User: How does a binder cover a patch of methionines and phenylalanines while satisfying the charges and exposed backbone around it? That is the problem at this site on a SnoaL-like domain-containing protein from Mesorhizobium.

Target: MGSLDIAKEGYEAFSRGDMAKFMALCDDDIEWIYYGSVPWAGSFRGQGEVMRFFGILAGAVEIRAFGPDEFIVSEDDVAVTGRTSAQIRSSGAPYENRWAHFMKMRNGKLARFIGYDTTPLTA

Starting minibinder: PPGVDFDKLRKEIEAILKPIVEKAAKKEDAEELKKFVAKVSKKVPDTIEELIKESEDEEFKIKLKNLRFELGIFLYELLLELQKKIREKKAAQ

Backbone model:
């Protein structure tokens, strides 16, 4: 299964809430780094810490729409741009974000995920 | 449908799922537990997807999509917790 297929399957599993499928696509020792002025920014290593990242995200926003827009693939690297529309749970305010994700595959698994959110989360 | 308390509904579903997964963990086989949770983690989102497809209420659909996301997190965190306990018991033997 190629790098693009792994990335696409990851987004599909995420969107369906199938975390077991999502984590099966990830290396056990996955490196997950997220940048932005958002509560889910940070450095997360391994499956337990990545689940903490998802917990922070789910606690902060109600996702209304999410999806990748464009994929650029070169061997083991996948760069993705996309959008998220959400509602901030604490205030009810809308959150409209454009993001970029950079994935590195190793041995047919996602080994490193680096994400950037361009919109600050404000209460 | 208006008036659904999704936080309460989520907690009720979690309370049903937790003992089912814990019973599977009693075999003390981390790999079999992972396989079992993978089946549950597929079935729960599939069931919710059918409700989403049948609804004409966009706000209800959004609530259901976030519910399945939160339940997915719950199931996988429970798997990791129980696998850790299984490994700790084996290390103590």
């Amino acid at each position: 299964m190629g790098s693009l297929d792994i990335a696409k399957e990851g987004y599909e599993a995420f969107s369906r809430g199938d975390m077991a499928k999502f984590m099966a696509l990830c290396d056990d020792d996955i490196e997950w780094i997220y940048y932005g002025s958002v509560p889910w920014a940070g450095s997360f290593r391994g499956q337990g810490e990545v689940m903490r990242f998802f917990g922070i995200l789910a606690g902060a926003v109600e996702i209304r729409a999410f999806g990748p827009d464009e994929f650029i693939v070169s061997e083991d690297d996948v760069a993705v741009t996309g959008r998220t529309s959400a509602q901030i749970r604490s205030s009810g305010a809308p959150y409209e974000n454009r993001w970029a994700h950079f994935m590195k595959m190793r041995n047919g698994k996602l080994a490193r995920f680096i994400g950037y959110d361009t919109t600050p989360l404000t209460a | 449908p208006p008036g659904v308390d999704f936080d309460k509904l989520r907690k009720e579903i979690e309370a049903i799922l937790k003992p089912i997964v814990e019973k599977a963990a009693k075999k003390e086989d981390a790999e079999e537990l992972k396989k079992f949770v993978a089946k549950v983690s597929k079935k729960v989102p599939d069931t919710i997807e059918e409700l989403i497809k049948e609804s004409e209420d966009e706000e209800f659909k959004i609530k259901l999509k976030n519910l399945r996301f939160e339940l997915g997190i719950f199931l996988y965190e429970l798997l990791l917790e129980l696998q850790k306990k299984i490994r700790e018991k084996k290390a103590a033997q």

Expert: The binder lays F69, I73 and Y76 of its third helix across the greasy patch, while polar side chains meet the rim. All structures and binding effects here are computed, and only experiments could confirm them.

User: Binder E70 forms a salt bridge with target R89, and E77 grazes target M51. Would you expect E70D+E77Q to loosen the hold?

Expert: No, it is predicted to tighten it, and this mutant becomes the incumbent, the best design so far. D70 only brushes target A58 and R89, while Q77 rests against target M51. Removing a charge beside methionine may help, though neither mutation is tested alone.

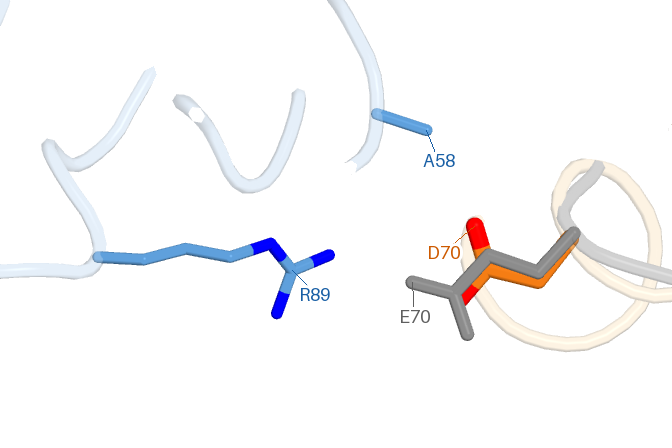
E70D beside target A58 and R89, with the old side chain gray, the new one orange and target residues blue. Only one of the repeated predictions is pictured each time, with dashes for its possible hydrogen bonds; a bond that most other predictions lack is treated as absent in the text.

User: Binder K42 skims target D18, while R68 lies against target R16 and hydrogen-bonds to the target's S15 backbone. With K42Y+R68Q, would binding get stronger?

Expert: No, predicted binding weakens sharply. No reliable pose emerges, so contacts cannot explain why.

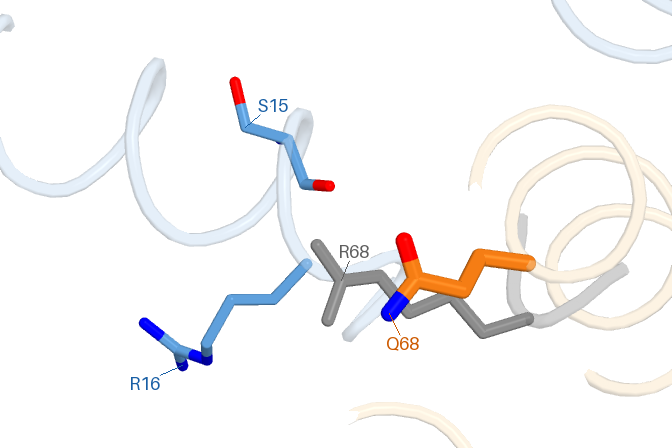
R68Q, laid onto the earlier pose, near target S15 and R16.

User: Binder F69 nestles among target F14, M19 and A58, and L80 meets target Q47. Is F69Y+L80E stronger or weaker than the incumbent?

Expert: Far weaker, as modelled, with no dependable placement. Both mutations add polarity, which may be costly to bury.

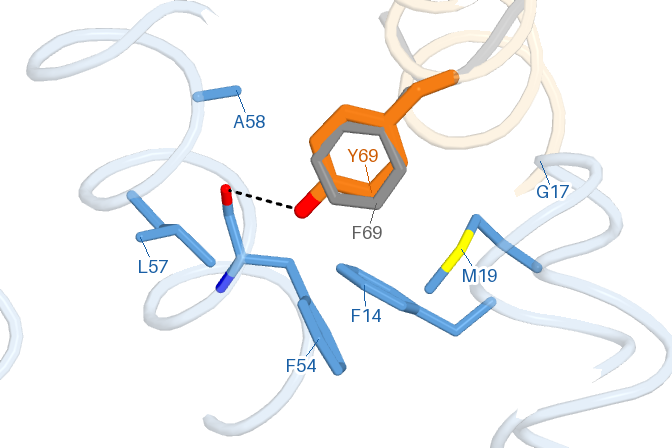
F69Y among target F14, M19, F54 and A58.

User: Binder K63 pairs with target E62, and N66 touches target E62 and I63, hydrogen-bonding to the latter's backbone. Would K63G+N66Y loosen the hold?

Expert: Yes, the computed hold loosens greatly, and the pose is uncertain. Glycine may destabilize the helix, and tyrosine may be too large to replace asparagine's bond.

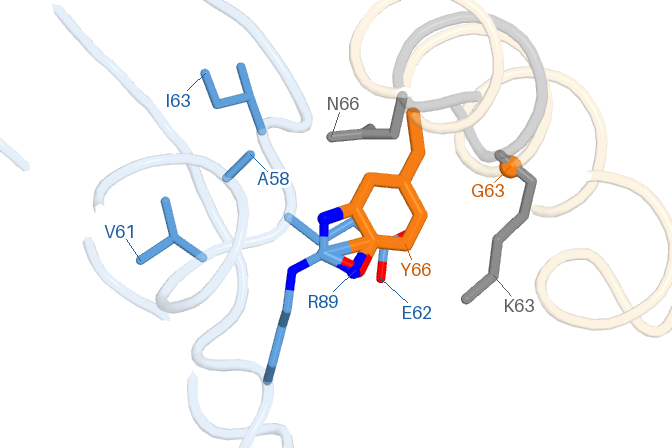
K63G+N66Y beside target E62, I63 and R89.

User: Binder N66 has that backbone bond, while G72 lightly touches target G17 and M19. Would N66V+G72W strengthen binding?

Expert: No, it is expected to weaken severely. W72 reaches target F14, M19, F22 and F54, but V66 keeps only target E62, against which binder I62 and K63 stop packing. The added bulk apparently cannot repay the lost bond, and may displace the helix.

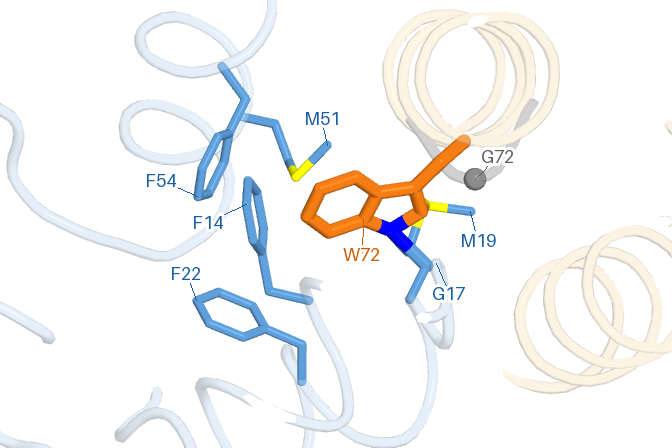
G72W among target F14, M19, F22 and F54.

User: Binder E59 forms a salt bridge with target R64. Y76 covers target M19, A20, M23 and M51 and hydrogen-bonds to target Q47. Which describes E59F+Y76F, stronger or weaker?

Expert: Much weaker, by prediction. F59 finds no lasting partner, and F76 keeps the packing without the hydrogen bond. Either lost polar link could be responsible.

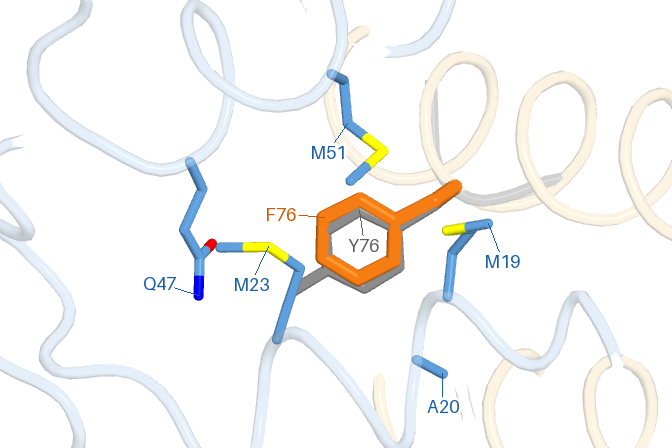
Y76F with target M19, M23, Q47 and M51.

User: Binder P45, on the second helix, grazes target R16 and G17, and D70 brushes target A58 and R89. Should P45V+D70R loosen the grip?

Expert: No, the modelled grip tightens, making this the incumbent. V45 sits against target R16 and D18, R70 leans on target A58, and binder R68 adds a bond to the target's R16 backbone. Better packing plausibly outweighs placing R70 near the positive target R89.

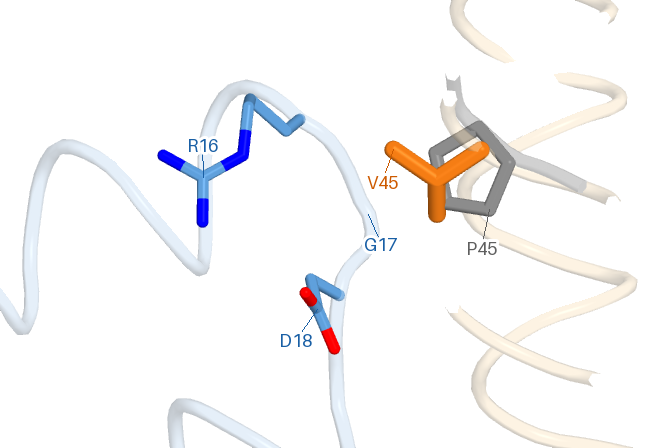
P45V beside target R16, G17 and D18.

User: Binder E59 still pairs with target R64, and N66 bonds to the target's I63 backbone. Would E59D+N66R bind more strongly?

Expert: No, predicted binding falls steeply. The shorter D59 loses its bridge. R66 bonds to the backbone of target A58 and V61 but approaches target R89, and binder K63 loses target E62. Broken ion pairs and repulsion probably outweigh the new bonds.

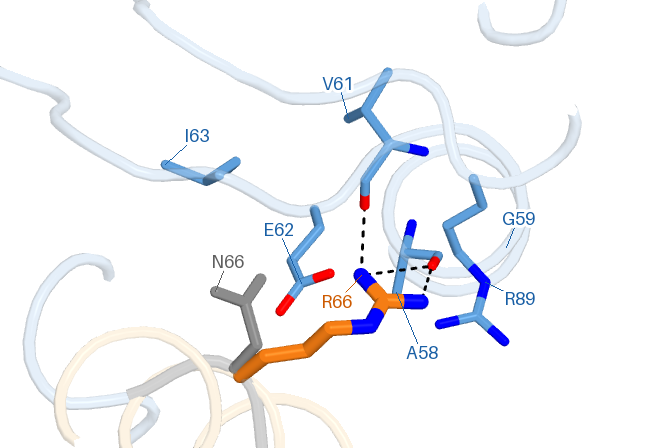
N66R near target A58, V61, E62 and R89.

User: Binder R68 bonds to the backbone of target S15 and R16, G72 skims target G17 and M19, and Y76 and L80 both meet target Q47. Is R68I+G72V+Y76L+L80M stronger or weaker than the incumbent?

Expert: Far weaker, as computed. I68 touches target G17, V72 and L76 reach target M19 and A20, and M80 meets target Q47 and G48. Greasy contact seems a poor substitute for the hydrogen bonds of binder R68 and Y76.

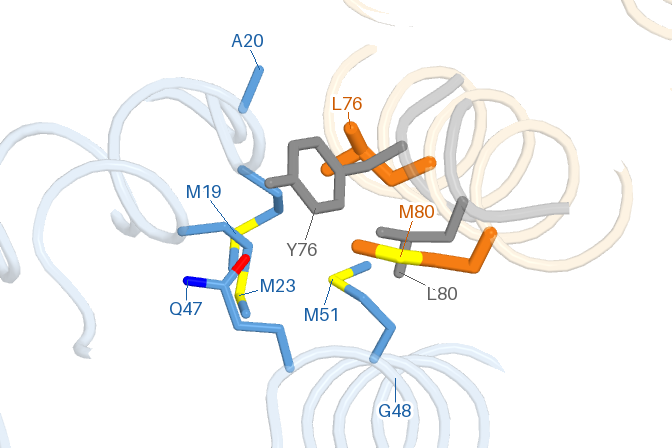
Y76L+L80M with target M19, A20, Q47, G48 and M51.

User: With binder E59 bridging to target R64 and L80 resting on target Q47, would you expect E59R+L80Q to loosen the hold?

Expert: Yes, the predicted loss is large. R59 has no stable contact, and Q80 only grazes target Q47 and G48. Charge reversal and thinner packing may both contribute.

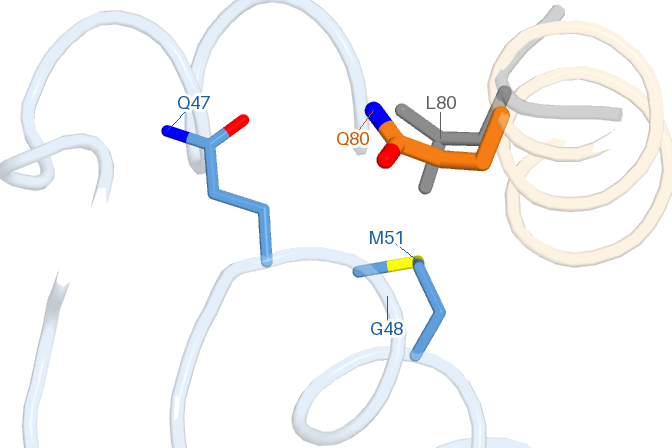
L80Q near target Q47, G48 and M51.

User: Binder V45 lies against target R16 and D18, beside R68's backbone bonds. If the binder carried V45S+R68Q, would binding get stronger?

Expert: No, modelled binding stays about the same, and the incumbent stands. S45 and Q68 both bond to the target's R16 backbone, and binder K65 picks up that of target S15. These bonds may compensate, which casts suspicion on K42Y in the earlier R68Q mutant, although the backgrounds differ.

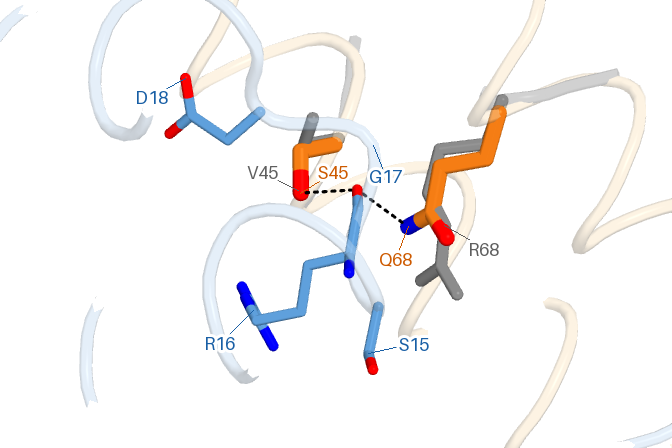
V45S+R68Q beside target S15, R16 and D18.

User: Binder A38 just reaches target A20, and K63 pairs with target E62. Is A38S+K63F a stronger binder or a weaker one?

Expert: A weaker one, by prediction. S38 has no persistent contact, F63 merely brushes target E62, and binder V45 loses its packing. The missing salt bridge is a likely cost.

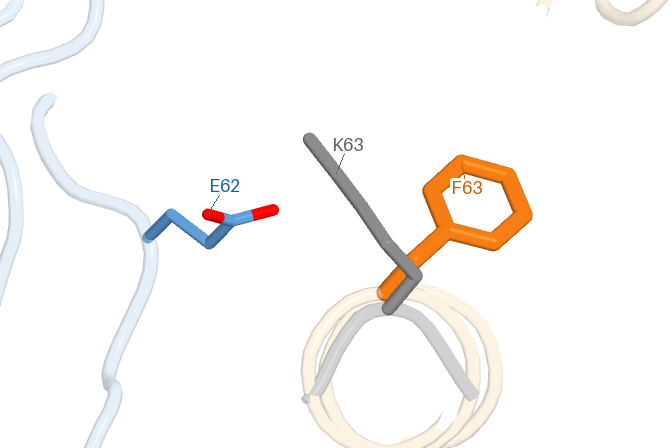
K63F beside target E62.

User: Binder I62 leans on target E62 and R64, while Y76 spans the methionines and bonds to target Q47. Would I62Q+Y76H loosen the grip?

Expert: Yes, the computed grip loosens greatly. Q62 bonds to the target's I63 backbone, but binder N66 stops doing so. H76 keeps the methionines yet loses target A20 and Q47, perhaps because its ring is too short.

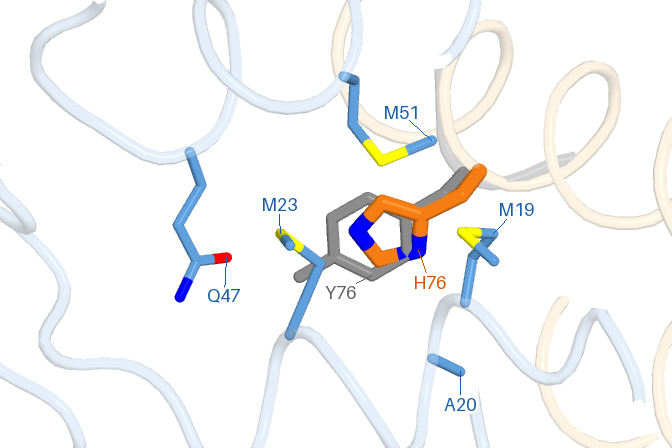
Y76H among target M19, A20, M23, Q47 and M51.

User: Binder I73 contacts target M19, M51, F54 and G55, while binder A38, G72 and Q77 only skim the surface. Would A38S+G72H+I73V+Q77M strengthen binding?

Expert: No, it is predicted to weaken drastically. H72 bonds to the backbone of target G17 and M19, M77 meets target M51, and S38 holds nothing. V73 loses target G55, and binder V45 loses its packing. Every mutant enlarging binder G72 fares badly, suggesting crowding, though none changes it alone.

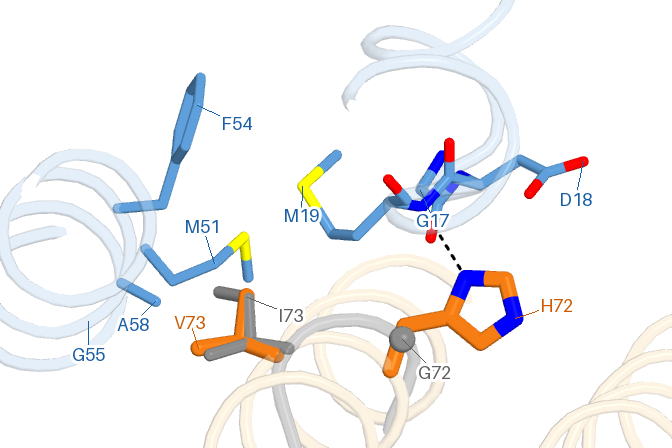
G72H+I73V near target G17, M19, F54 and G55.

User: Binder I73 sits on that same patch, and Q77 grazes target M51 and R52. Is I73K+Q77Y stronger or weaker than the incumbent?

Expert: Far weaker, as modelled, with no trustworthy pose. Burying lysine's charge among nonpolar residues is a plausible cause.

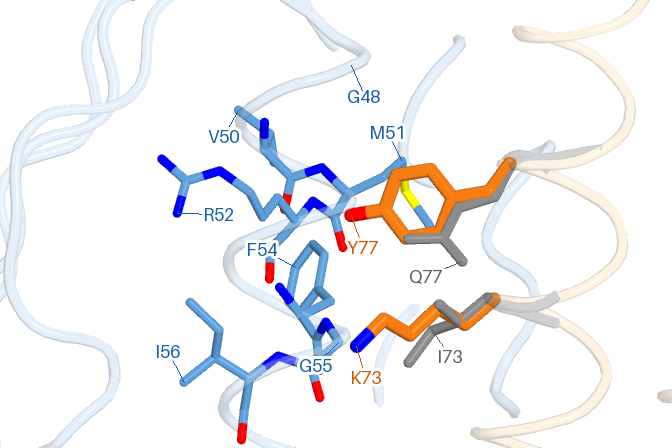
I73K+Q77Y, laid onto the earlier pose, near target M51, R52 and F54.

User: Binder S41 brushes target A20, while binder L51, E54 and K89 make no consistent target contact. Would S41I+L51I+E54K+K89E loosen the hold?

Expert: No, the predicted hold tightens, and all four mutations join the incumbent. I41 settles against target D18, and binder Q77 regains target M51 as I73 releases it. Packing from I41 may help, but the other mutations, still off the interface, could act through the fold.

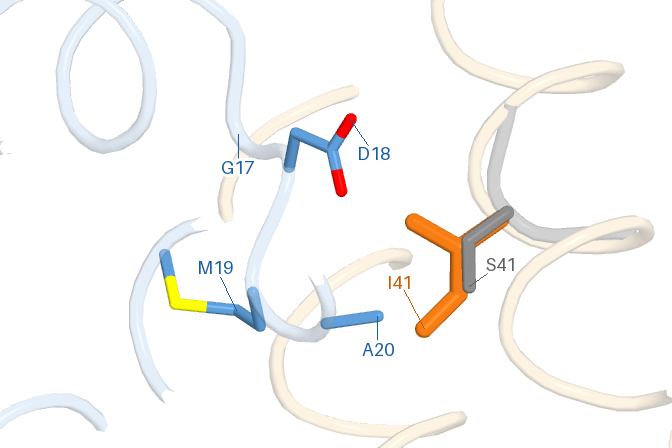
S41I beside target D18, M19 and A20.

User: Binder E59, N66, R70 and Q77 engage target R64, I63, A58 and M51, respectively. Would E59D+N66S+R70Q+Q77H make binding stronger?

Expert: No, computed binding drops sharply. S66 trades the backbone bond for one to target R89, and the other new side chains make only glancing contact. Shorter side chains probably fail to reach their partners.

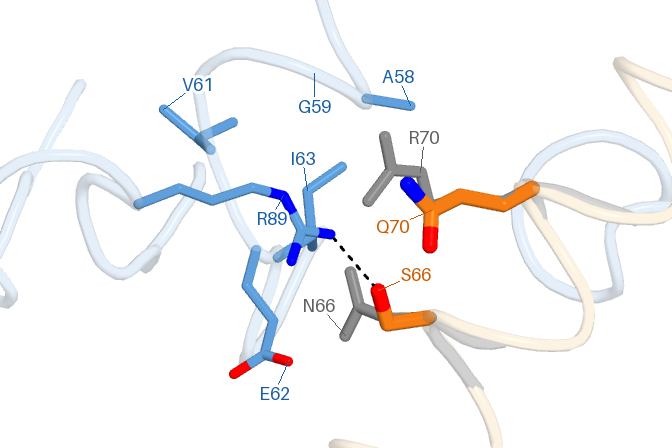
N66S+R70Q near target A58, E62, I63 and R89.

User: Binder V45 rests on target R16 and D18, and R68 bonds to the backbone of target S15 and R16. Which describes V45D+R68W, stronger or weaker?

Expert: Much weaker, by prediction. D45 pairs with target R16 but sits near the negative target D18. W68 keeps the bond to target R16 and touches target G17, but loses target S15. Repulsion and that lost bond may outweigh the new bridge.

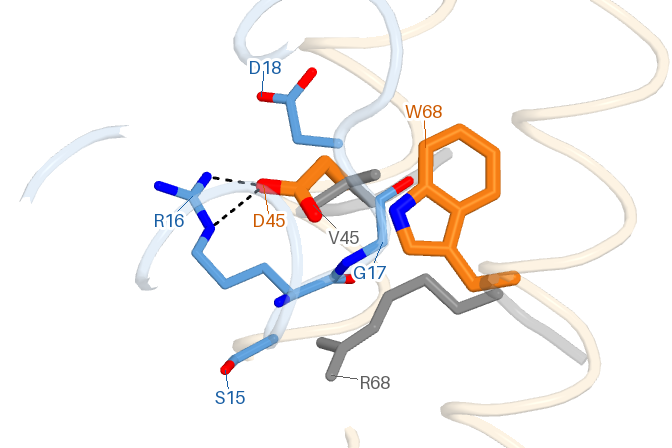
V45D+R68W beside target S15, R16, G17 and D18.

User: Which design comes out best overall?

Expert: The incumbent carrying S41I+P45V+L51I+E54K+E70R+E77Q+K89E relative to the start. It is predicted to bind far better than the starting design, with a confidently modelled interface.

Final sequence: PPGVDFDKLRKEIEAILKPIVEKAAKKEDAEELKKFVAKVIKKVVDTIEEIIKKSEDEEFKIKLKNLRFRLGIFLYQLLLELQKKIREEKAAQ

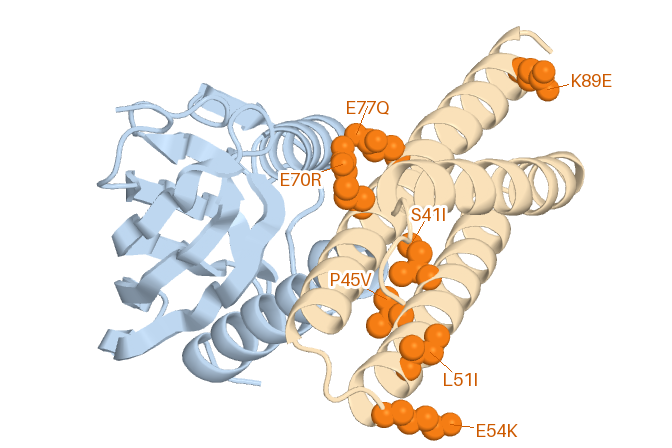
The final complex, with the target pale blue, the binder pale orange and side chains that differ from the start as orange spheres.

User: So what does this target want from a binder?

Expert: The predictions favor a nonpolar center: binder F69 and I73 over target M19 and F54, with Y76 supplying both a ring for the methionines and a hydroxyl for target Q47. Around it, they favor binder N66 bonding to the target's I63 backbone, a hydrogen-bond donor such as arginine at binder position 68, and salt bridges from binder E59 and K63 to target R64 and E62. Binder I41, V45, I62, R70, Q77 and L80 extend the packing.

They disfavor added polarity at binder positions 69, 73 and 80, bulk at 72, an acid at 45, and giving up the rim's polar links for more grease. Because every mutant combines mutations, each of these single-position preferences remains an inference.